# Nanobody variants against an ABM domain-containing protein

The target is an ABM domain-containing protein from Streptomyces.

Target sequence: MAEKFVQIIAFETDRIDEMRTLATDIDRRFGGMQHGPTYQAVLKDKSKDDRYYEVLEFASLEAAGRSRHDPGARAFAERMAALCTSPPSFIECDLLESSRPS

Starting nanobody sequence: QVQLVESGGGLVQAGGSLRLSCAASGRTDSIAIMGWYRQAPGKQRELVAAIYSDGYTLYGDFVKGRFTISRGNAKNTVYLQMNSLSVEDTAVYYCAALEALGFFINSRNEGFYAYWGQGTQVTVSS

Predicted starting complex, target first:
């Protein structure tokens, strides 16, 4: 089975620019998040206003655990919820297959 | 998309100074951080300096006050003033730009920068 770990965070906000400001503020304050994903993307749901998804891929569940304990990641998670119109959802997945054809 | 064009590299004598420029074009209003990385042959690319959209700056440890990053009157240009150059500063210098689209950001990690220039060679002679 695949060893990579993926977390999908579904969230709703009408303050996405403040989320970006928060991310840069955390980078400034904590010297950058030291334990991050190997891939990340922020997606806008085209069919629902203010709905977004952040996809985070980690080399393993262990690496994701180190990321959760990163002080910057903790500070971001604590503050991002206040920018959301509802509590974020977290979906944890094993990465079964992936490719990059280009 | 964003294009970055460096200029100002060249040959300089040890102890000398050089000023690098980076002009950004395209969709530049989403750029949160612009910076300079360098790479000497056989070495990993390393952060030289970065400047945030609000003017906050940071530097690699090896800079030790010798270099200054700044932004031009238009926010689309950044400069790197390099003083007291030594042979260890010989490298290709790359301009880079970071859009804070993901929420995990590390301005000291090259992997977070989405856009890169082609690089400009700086050679310091003894």
């Amino acid at each position: 089975m695949a060893e990579k770990f993926v977390q999908i965070i579904a969230f709703e906000t009408d303050r996405i620019d403040e989320m970006r400001t928060l991310a840069t503020d955390i980078d400034r304050r904590f010297g950058g998040m030291q334990h991050g994903p190997t891939y990340q993307a922020v997606l806008k749901d085209k069919s629902k206003d203010d709905r977004y998804y952040e996809v985070l891929e980690f080399a393993s569940l262990e690496a994701a655990g180190r990321s959760r304990h990163d002080p910057g990641a903790r500070a971001f998670a604590e503050r991002m919820a206040a920018l959301c119109t509802s509590p974020p959802s977290f979906i944890e997945c094993d990465l079964l297959e992936s490719s990059r054809p280009s | 998309q964003v294009q970055l064009v460096e200029s100002g590299g060249g040959l300089v004598q040890a102890g000398g100074s050089l000023r690098l420029s980076c002009a950004a074009s395209g969709r530049t209003d989403s750029i949160a951080i612009m910076g300079w990385y360098r790479q000497a042959p056989g070495k990993q690319r390393e952060l030289v300096a970065a400047i945030y959209s609000d003017g906050y700056t940071l530097y690699g440890d090896f800079v030790k006050g010798r270099f200054t990053i700044s932004r031009g009157n238009a926010k689309n240009t950044v400069y790197l003033q390099m003083n007291s150059l030594s042979v260890e500063d010989t490298a290709v210098y790359y301009c880079a730009a970071l859009e804070a689209l993901g929420f995990f950001i590390n301005s000291r990690n090259e992997g977070f920068y989405a856009y890169w220039g082609q690089g400009t060679q700086v050679t310091v002679s003894s």

All structures and binding outcomes here come from computation, not experiment.

## The CDR3 contact surface

F104Y adds a hydroxyl to binder Phe104 (each chain is numbered sequentially), which contacts target Met33, Gly36, Pro37, Leu56 and Ala73. In the model, the mutation appears to enhance binding, and it is carried forward. Tyr104 retains the Leu56 contact and a backbone hydrogen bond to target Gln40, but gains no contact that explains the improvement.

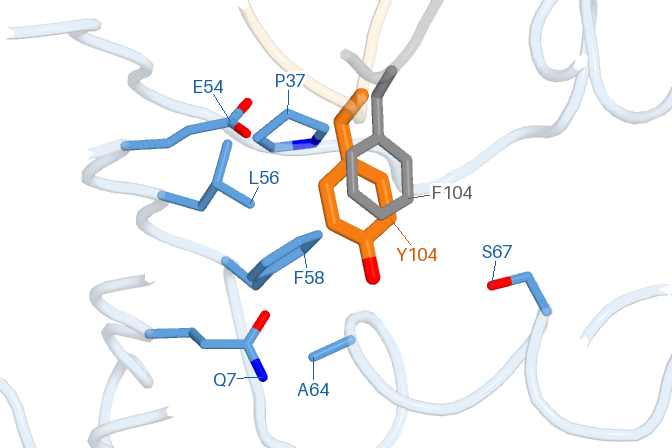
F104Y near target Pro37, Glu54 and Leu56, with the old side chain gray, the new one orange and target residues blue. Dashes in these pictures mark polar contacts in a single prediction; some don't hold up in repeat predictions, and the text doesn't count them.

G111N replaces binder Gly111, which has no steady contact with the target. The variant looks like a better binder than the best design so far in the prediction, and is kept. Asn111 only grazes target Thr38, but binder Tyr104 reaches target Met80, while binder Asn106 meets target Gly31 and hydrogen-bonds to the backbone of target Pro37. The benefit may be indirect, with the loss of a flexible glycine helping to settle the loop.

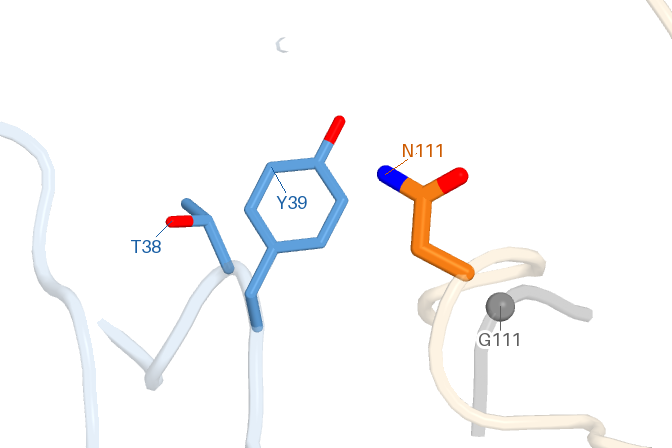
G111N beside target Thr38 and Tyr39.

Y104F removes the hydroxyl from binder Tyr104, which now lies against target Ile9, Ile26, Leu56 and Met80, its backbone hydrogen-bonded to Gln40 and Glu54. Incorporating it is predicted to reduce affinity, so tyrosine stays. The ring returns to its original partners, the Glu54 bond disappears, and the binder shifts and loses contacts with target Arg20. The hydroxyl probably favors a better seating of the loop.

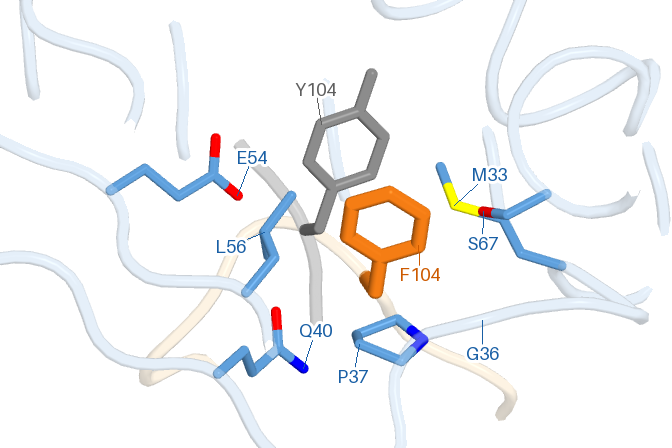
Y104F among target Met33, Pro37, Gln40 and Leu56.

F112V shrinks binder Phe112, which covers target Pro37, Thr38, Tyr39 and Gln40. The binder's predicted hold on the target loosens greatly. Val112 reaches only Gln40, and contacts with target Arg20 are lost elsewhere. Valine seems too small to span this stretch of loop and strand.

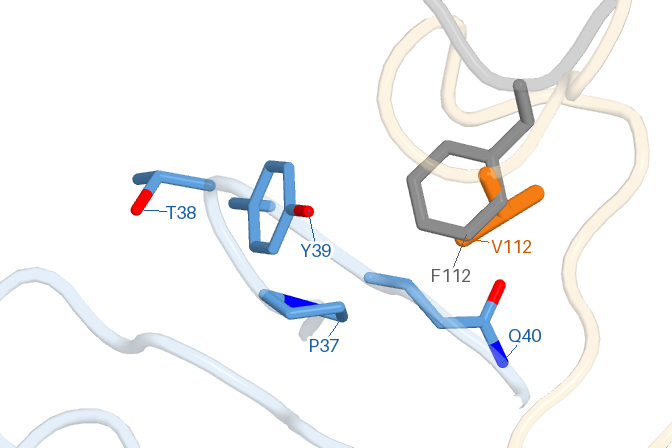
F112V alongside target Pro37 to Gln40.

I105T puts a smaller, polar side chain in place of binder Ile105, which rests on Ala23, Thr24 and Asp27 of a target helix. The binder is expected to bind much less tightly. Thr105 keeps Ala23 and Asp27 but loses Thr24, and binder Phe103 and Tyr104 lose target Leu22 and Ile26, respectively. Isoleucine's nonpolar bulk likely helps seat CDR3 against the helix.

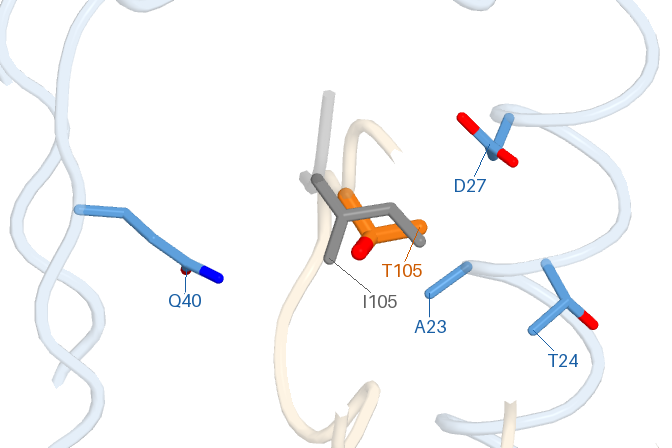
I105T with target Ala23, Thr24 and Asp27.

## CDR2 and the C-terminal side of CDR3

D54N neutralizes binder Asp54 in CDR2, which forms a salt bridge with target Arg28. By the model's reckoning, the variant is a far weaker binder than the best design so far. Asn54 hardly reaches Arg28, and CDR3 packing also changes. Because the two side chains are similar in size, the missing charge is the likely cause.

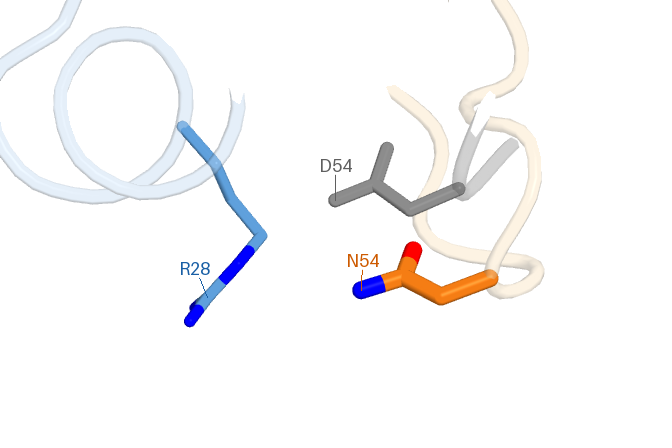
D54N opposite target Arg28.

F112L substitutes leucine for the binder ring that spans target Pro37 to Gln40. As modeled, it appears to impair binding severely. Leu112 contacts only Gln40, and binder Asn106 loses target Gly31. Leucine is larger than valine yet covers no more of the patch, which suggests that a broad aromatic face matters beyond hydrophobicity alone.

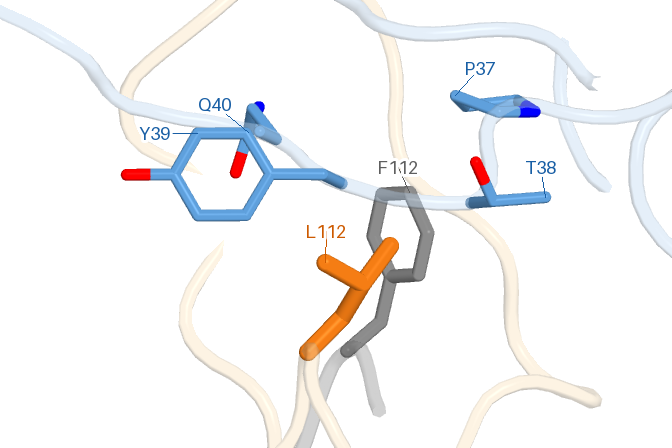
F112L alongside target Pro37, Thr38, Tyr39 and Gln40.

## Along the target helix

A32E introduces an acid at binder Ala32 in CDR1, which touches target Arg20. The modeled variant looks like a worse binder than the best design so far. Glu32 lies against target Thr24 and forms no salt bridge with Arg20. The binder shifts, and its Asp29 and Ala100 also lose Arg20. A long, charged side chain may fit poorly here despite the opposite charge nearby.

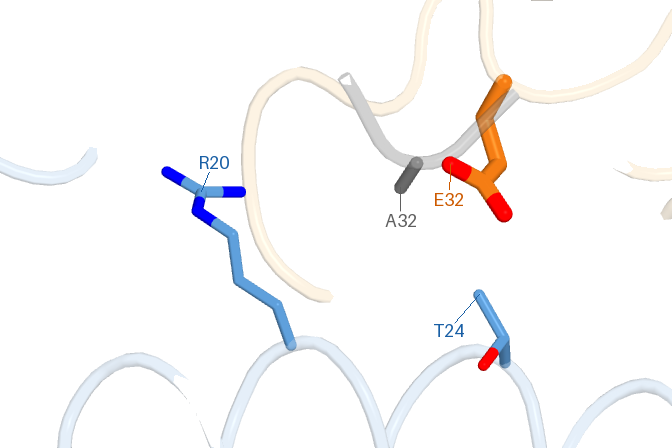
A32E near target Arg20 and Thr24.

S107H enlarges binder Ser107, which hydrogen-bonds to target Asp27 through both backbone and side chain. Incorporating it is predicted to reduce affinity sharply. His107 preserves that bonding and adds packing against target Asp27 and Gly31, but the binder moves and gives up contacts with target Arg20. Making room for the ring probably costs more than the local gain is worth.

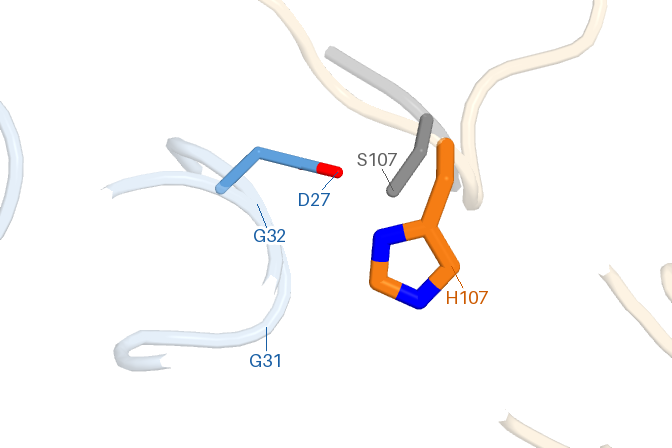
S107H with target Asp27, Gly31 and Gly32, the old binder superimposed on the new pose.

I33Q makes a polar residue of binder Ile33, which leans on target Thr24. The computed hold on the target loosens markedly. Gln33 merely brushes target Asp27, and the binder again shifts and loses Arg20 contacts. A branched, nonpolar side chain may be what braces CDR1 against the helix.

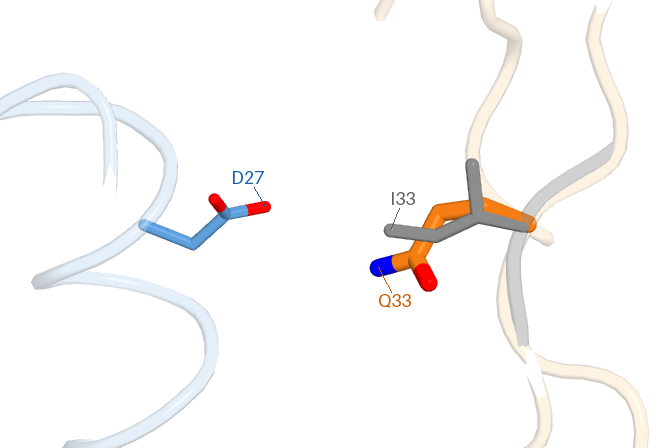
I33Q near target Asp27, the old binder superimposed on the new pose.

A32V adds two methyl groups to binder Ala32, next to target Arg20. The binder is expected to bind more tightly, and the mutation joins F104Y and G111N. Val32 contacts both Arg20 and Thr24 of the target, and the backbone of binder Ala100 takes over from that of Asp29 in hydrogen-bonding to Arg20. Valine plausibly fills the space between adjacent helical turns without glutamate's length or charge.

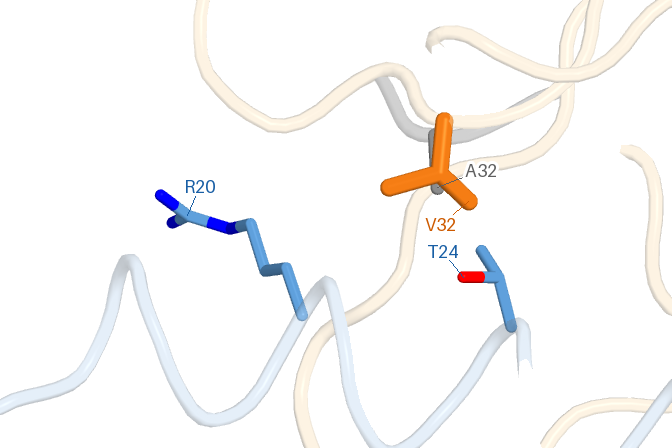
A32V beside target Arg20 and Thr24.

## The N-terminal side of CDR3 and neighboring loops

F103K places a charge at binder Phe103, which nestles among target Phe11, Met19, Leu22, Met80 and Cys84. The model rates the variant a far weaker binder than the best design so far. It yields no reliable binding arrangement, so new contacts cannot be assigned. Burying lysine's charge in this nonpolar pocket would likely be costly.

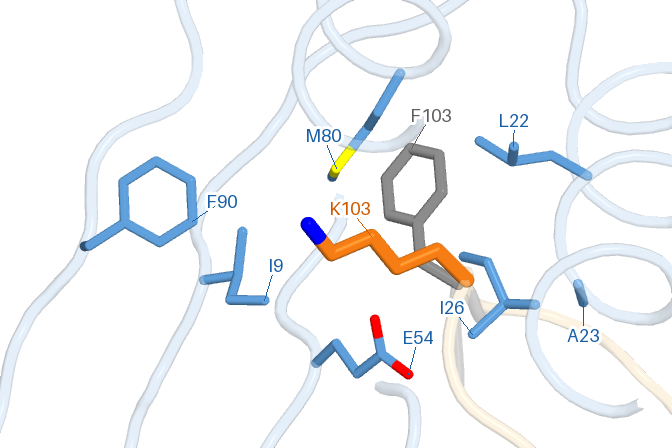
F103K amid target Ile9, Leu22, Ile26, Glu54 and Met80.

L101F puts an aromatic ring at binder Leu101, which touches Val42 on a target strand. In the model, it appears to leave binding essentially unaffected, and leucine is retained. Phe101 contacts the same valine and nothing new, so the extra bulk seems tolerated but unused.

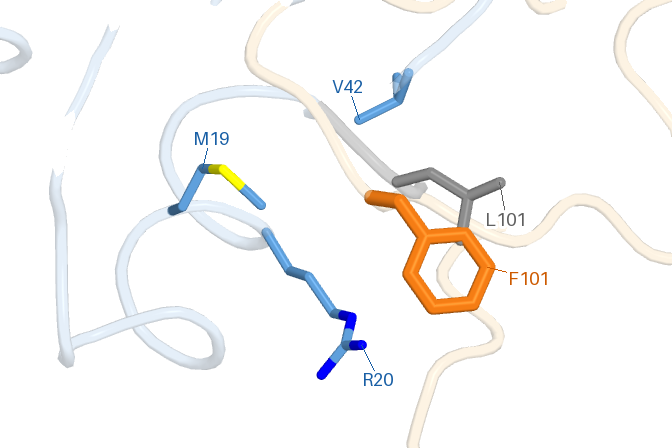
L101F near target Met19, Arg20 and Val42.

Y52T shortens binder Tyr52 in CDR2, which lies across target Thr24 and Arg28 and hydrogen-bonds to Asp27. In the prediction, the variant looks like a much worse binder than the best design so far. Thr52 makes no lasting contact with the target. Although threonine also carries a hydroxyl, it is probably too short to reach the helix.

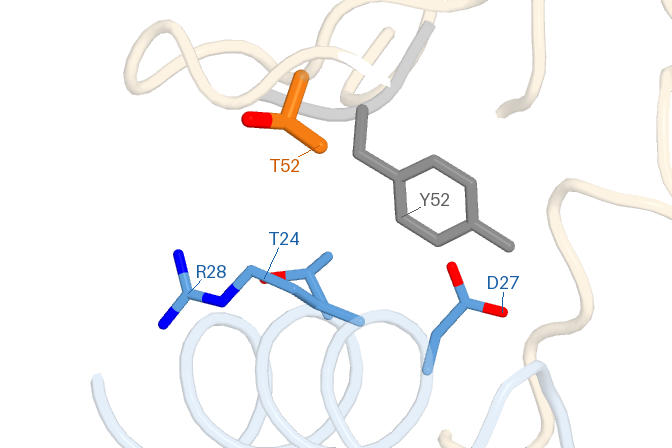
Y52T opposite target Thr24, Asp27 and Arg28.

L101R swaps the binder leucine on target Val42 for a long, positively charged residue. Incorporating it is predicted to reduce affinity greatly. Arg101 loses Val42 and makes a backbone hydrogen bond to target Gln40, while the binder shifts and its Val32 and Ala100 leave target Arg20. The charge likely suits neither the nonpolar valine nor the nearby arginine.

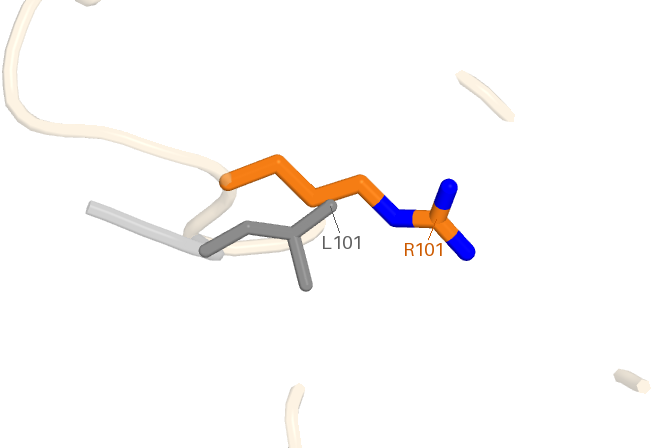
L101R with the old binder superimposed on the new pose and no target residue close enough to draw.

V32K replaces binder Val32, which bridges target Arg20 and Thr24. The binder's modeled hold loosens. Lys32 touches the same residues, so contacts alone do not explain the decline. Repulsion from Arg20 may contribute, but glutamate also fares poorly, suggesting a preference for a compact, uncharged side chain.

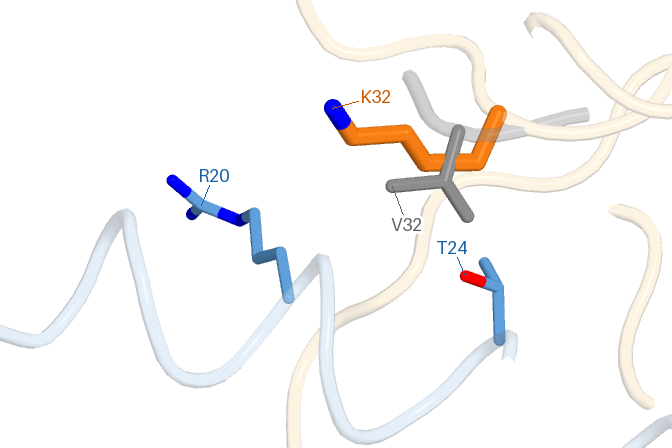
V32K beside target Arg20 and Thr24.

G102Q adds a side chain to binder Gly102, which lightly skirts target Met19, Ala23, Gln40, Val42 and Glu54. The binder is expected to bind far less tightly. The model cannot place this variant on the target with confidence. Glycine probably lets the loop pass between helix and strands where glutamine has no room.

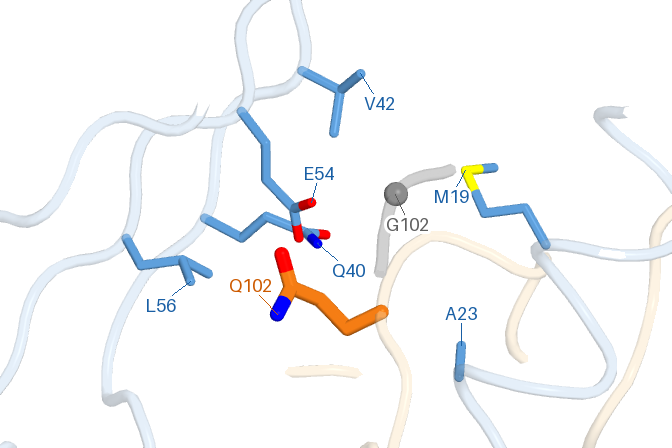
G102Q among target Met19, Ala23, Gln40, Val42 and Glu54, the variant superimposed on the earlier design's pose.

L101Y brings a hydroxyl-bearing ring to the position of binder Leu101, against target Val42. By the model's reckoning, the variant is a much weaker binder than the best design so far. Tyr101 loses Val42 and only grazes target Gln40, and the shifted binder sheds contacts with target Arg20 and Leu22. Since phenylalanine is tolerated and arginine is not, polarity or added length is a likelier cause than the ring itself.

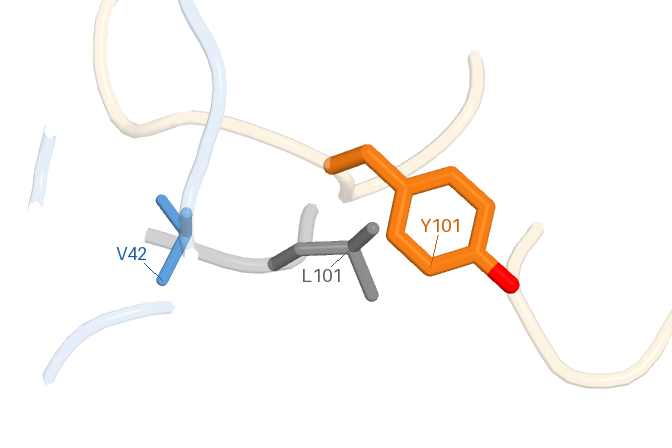
L101Y near target Val42.

## The interface as a whole

The best design overall carries A32V, F104Y and G111N. It is predicted to bind far better than the starting nanobody, and its interface is modeled with confidence.

Final nanobody sequence: QVQLVESGGGLVQAGGSLRLSCAASGRTDSIVIMGWYRQAPGKQRELVAAIYSDGYTLYGDFVKGRFTISRGNAKNTVYLQMNSLSVEDTAVYYCAALEALGFYINSRNENFYAYWGQGTQVTVSS

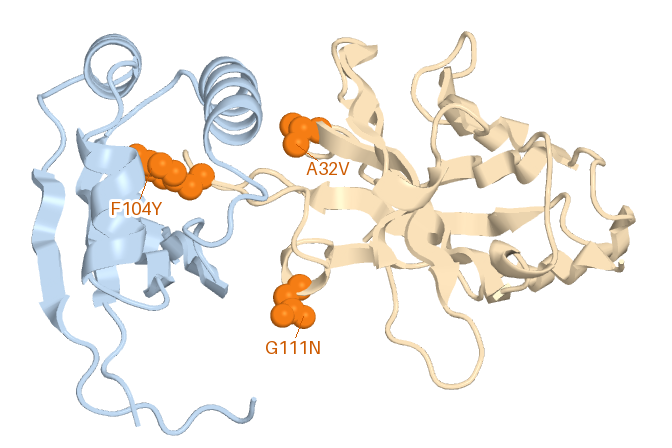
The final complex, with the target pale blue, the binder pale orange and side chains that differ from the start as orange spheres.

The predictions favor a binder whose CDR3 sets aromatic rings among the target's nonpolar residues, with Phe103 in the pocket around target Phe11 and Leu22, and tyrosine over phenylalanine at 104. Leading into these, they favor leucine or phenylalanine at binder position 101 and glycine at 102. Further along, asparagine is preferred to glycine at 111, and the ring of binder Phe112 covers target Pro37 to Gln40.

Along the target helix from Arg20 to Arg28, the predictions favor branched, nonpolar binder residues (Val32, Ile33 and Ile105), supported by hydrogen bonds from binder Tyr52 and Ser107 to target Asp27 and a salt bridge from binder Asp54 to target Arg28. On the binder, they disfavor charge at 32, 101 or 103, polar replacements at 33, 101 or 105, added bulk at 102 or 107, and loss of the acid at 54 or the rings at 52 and 112.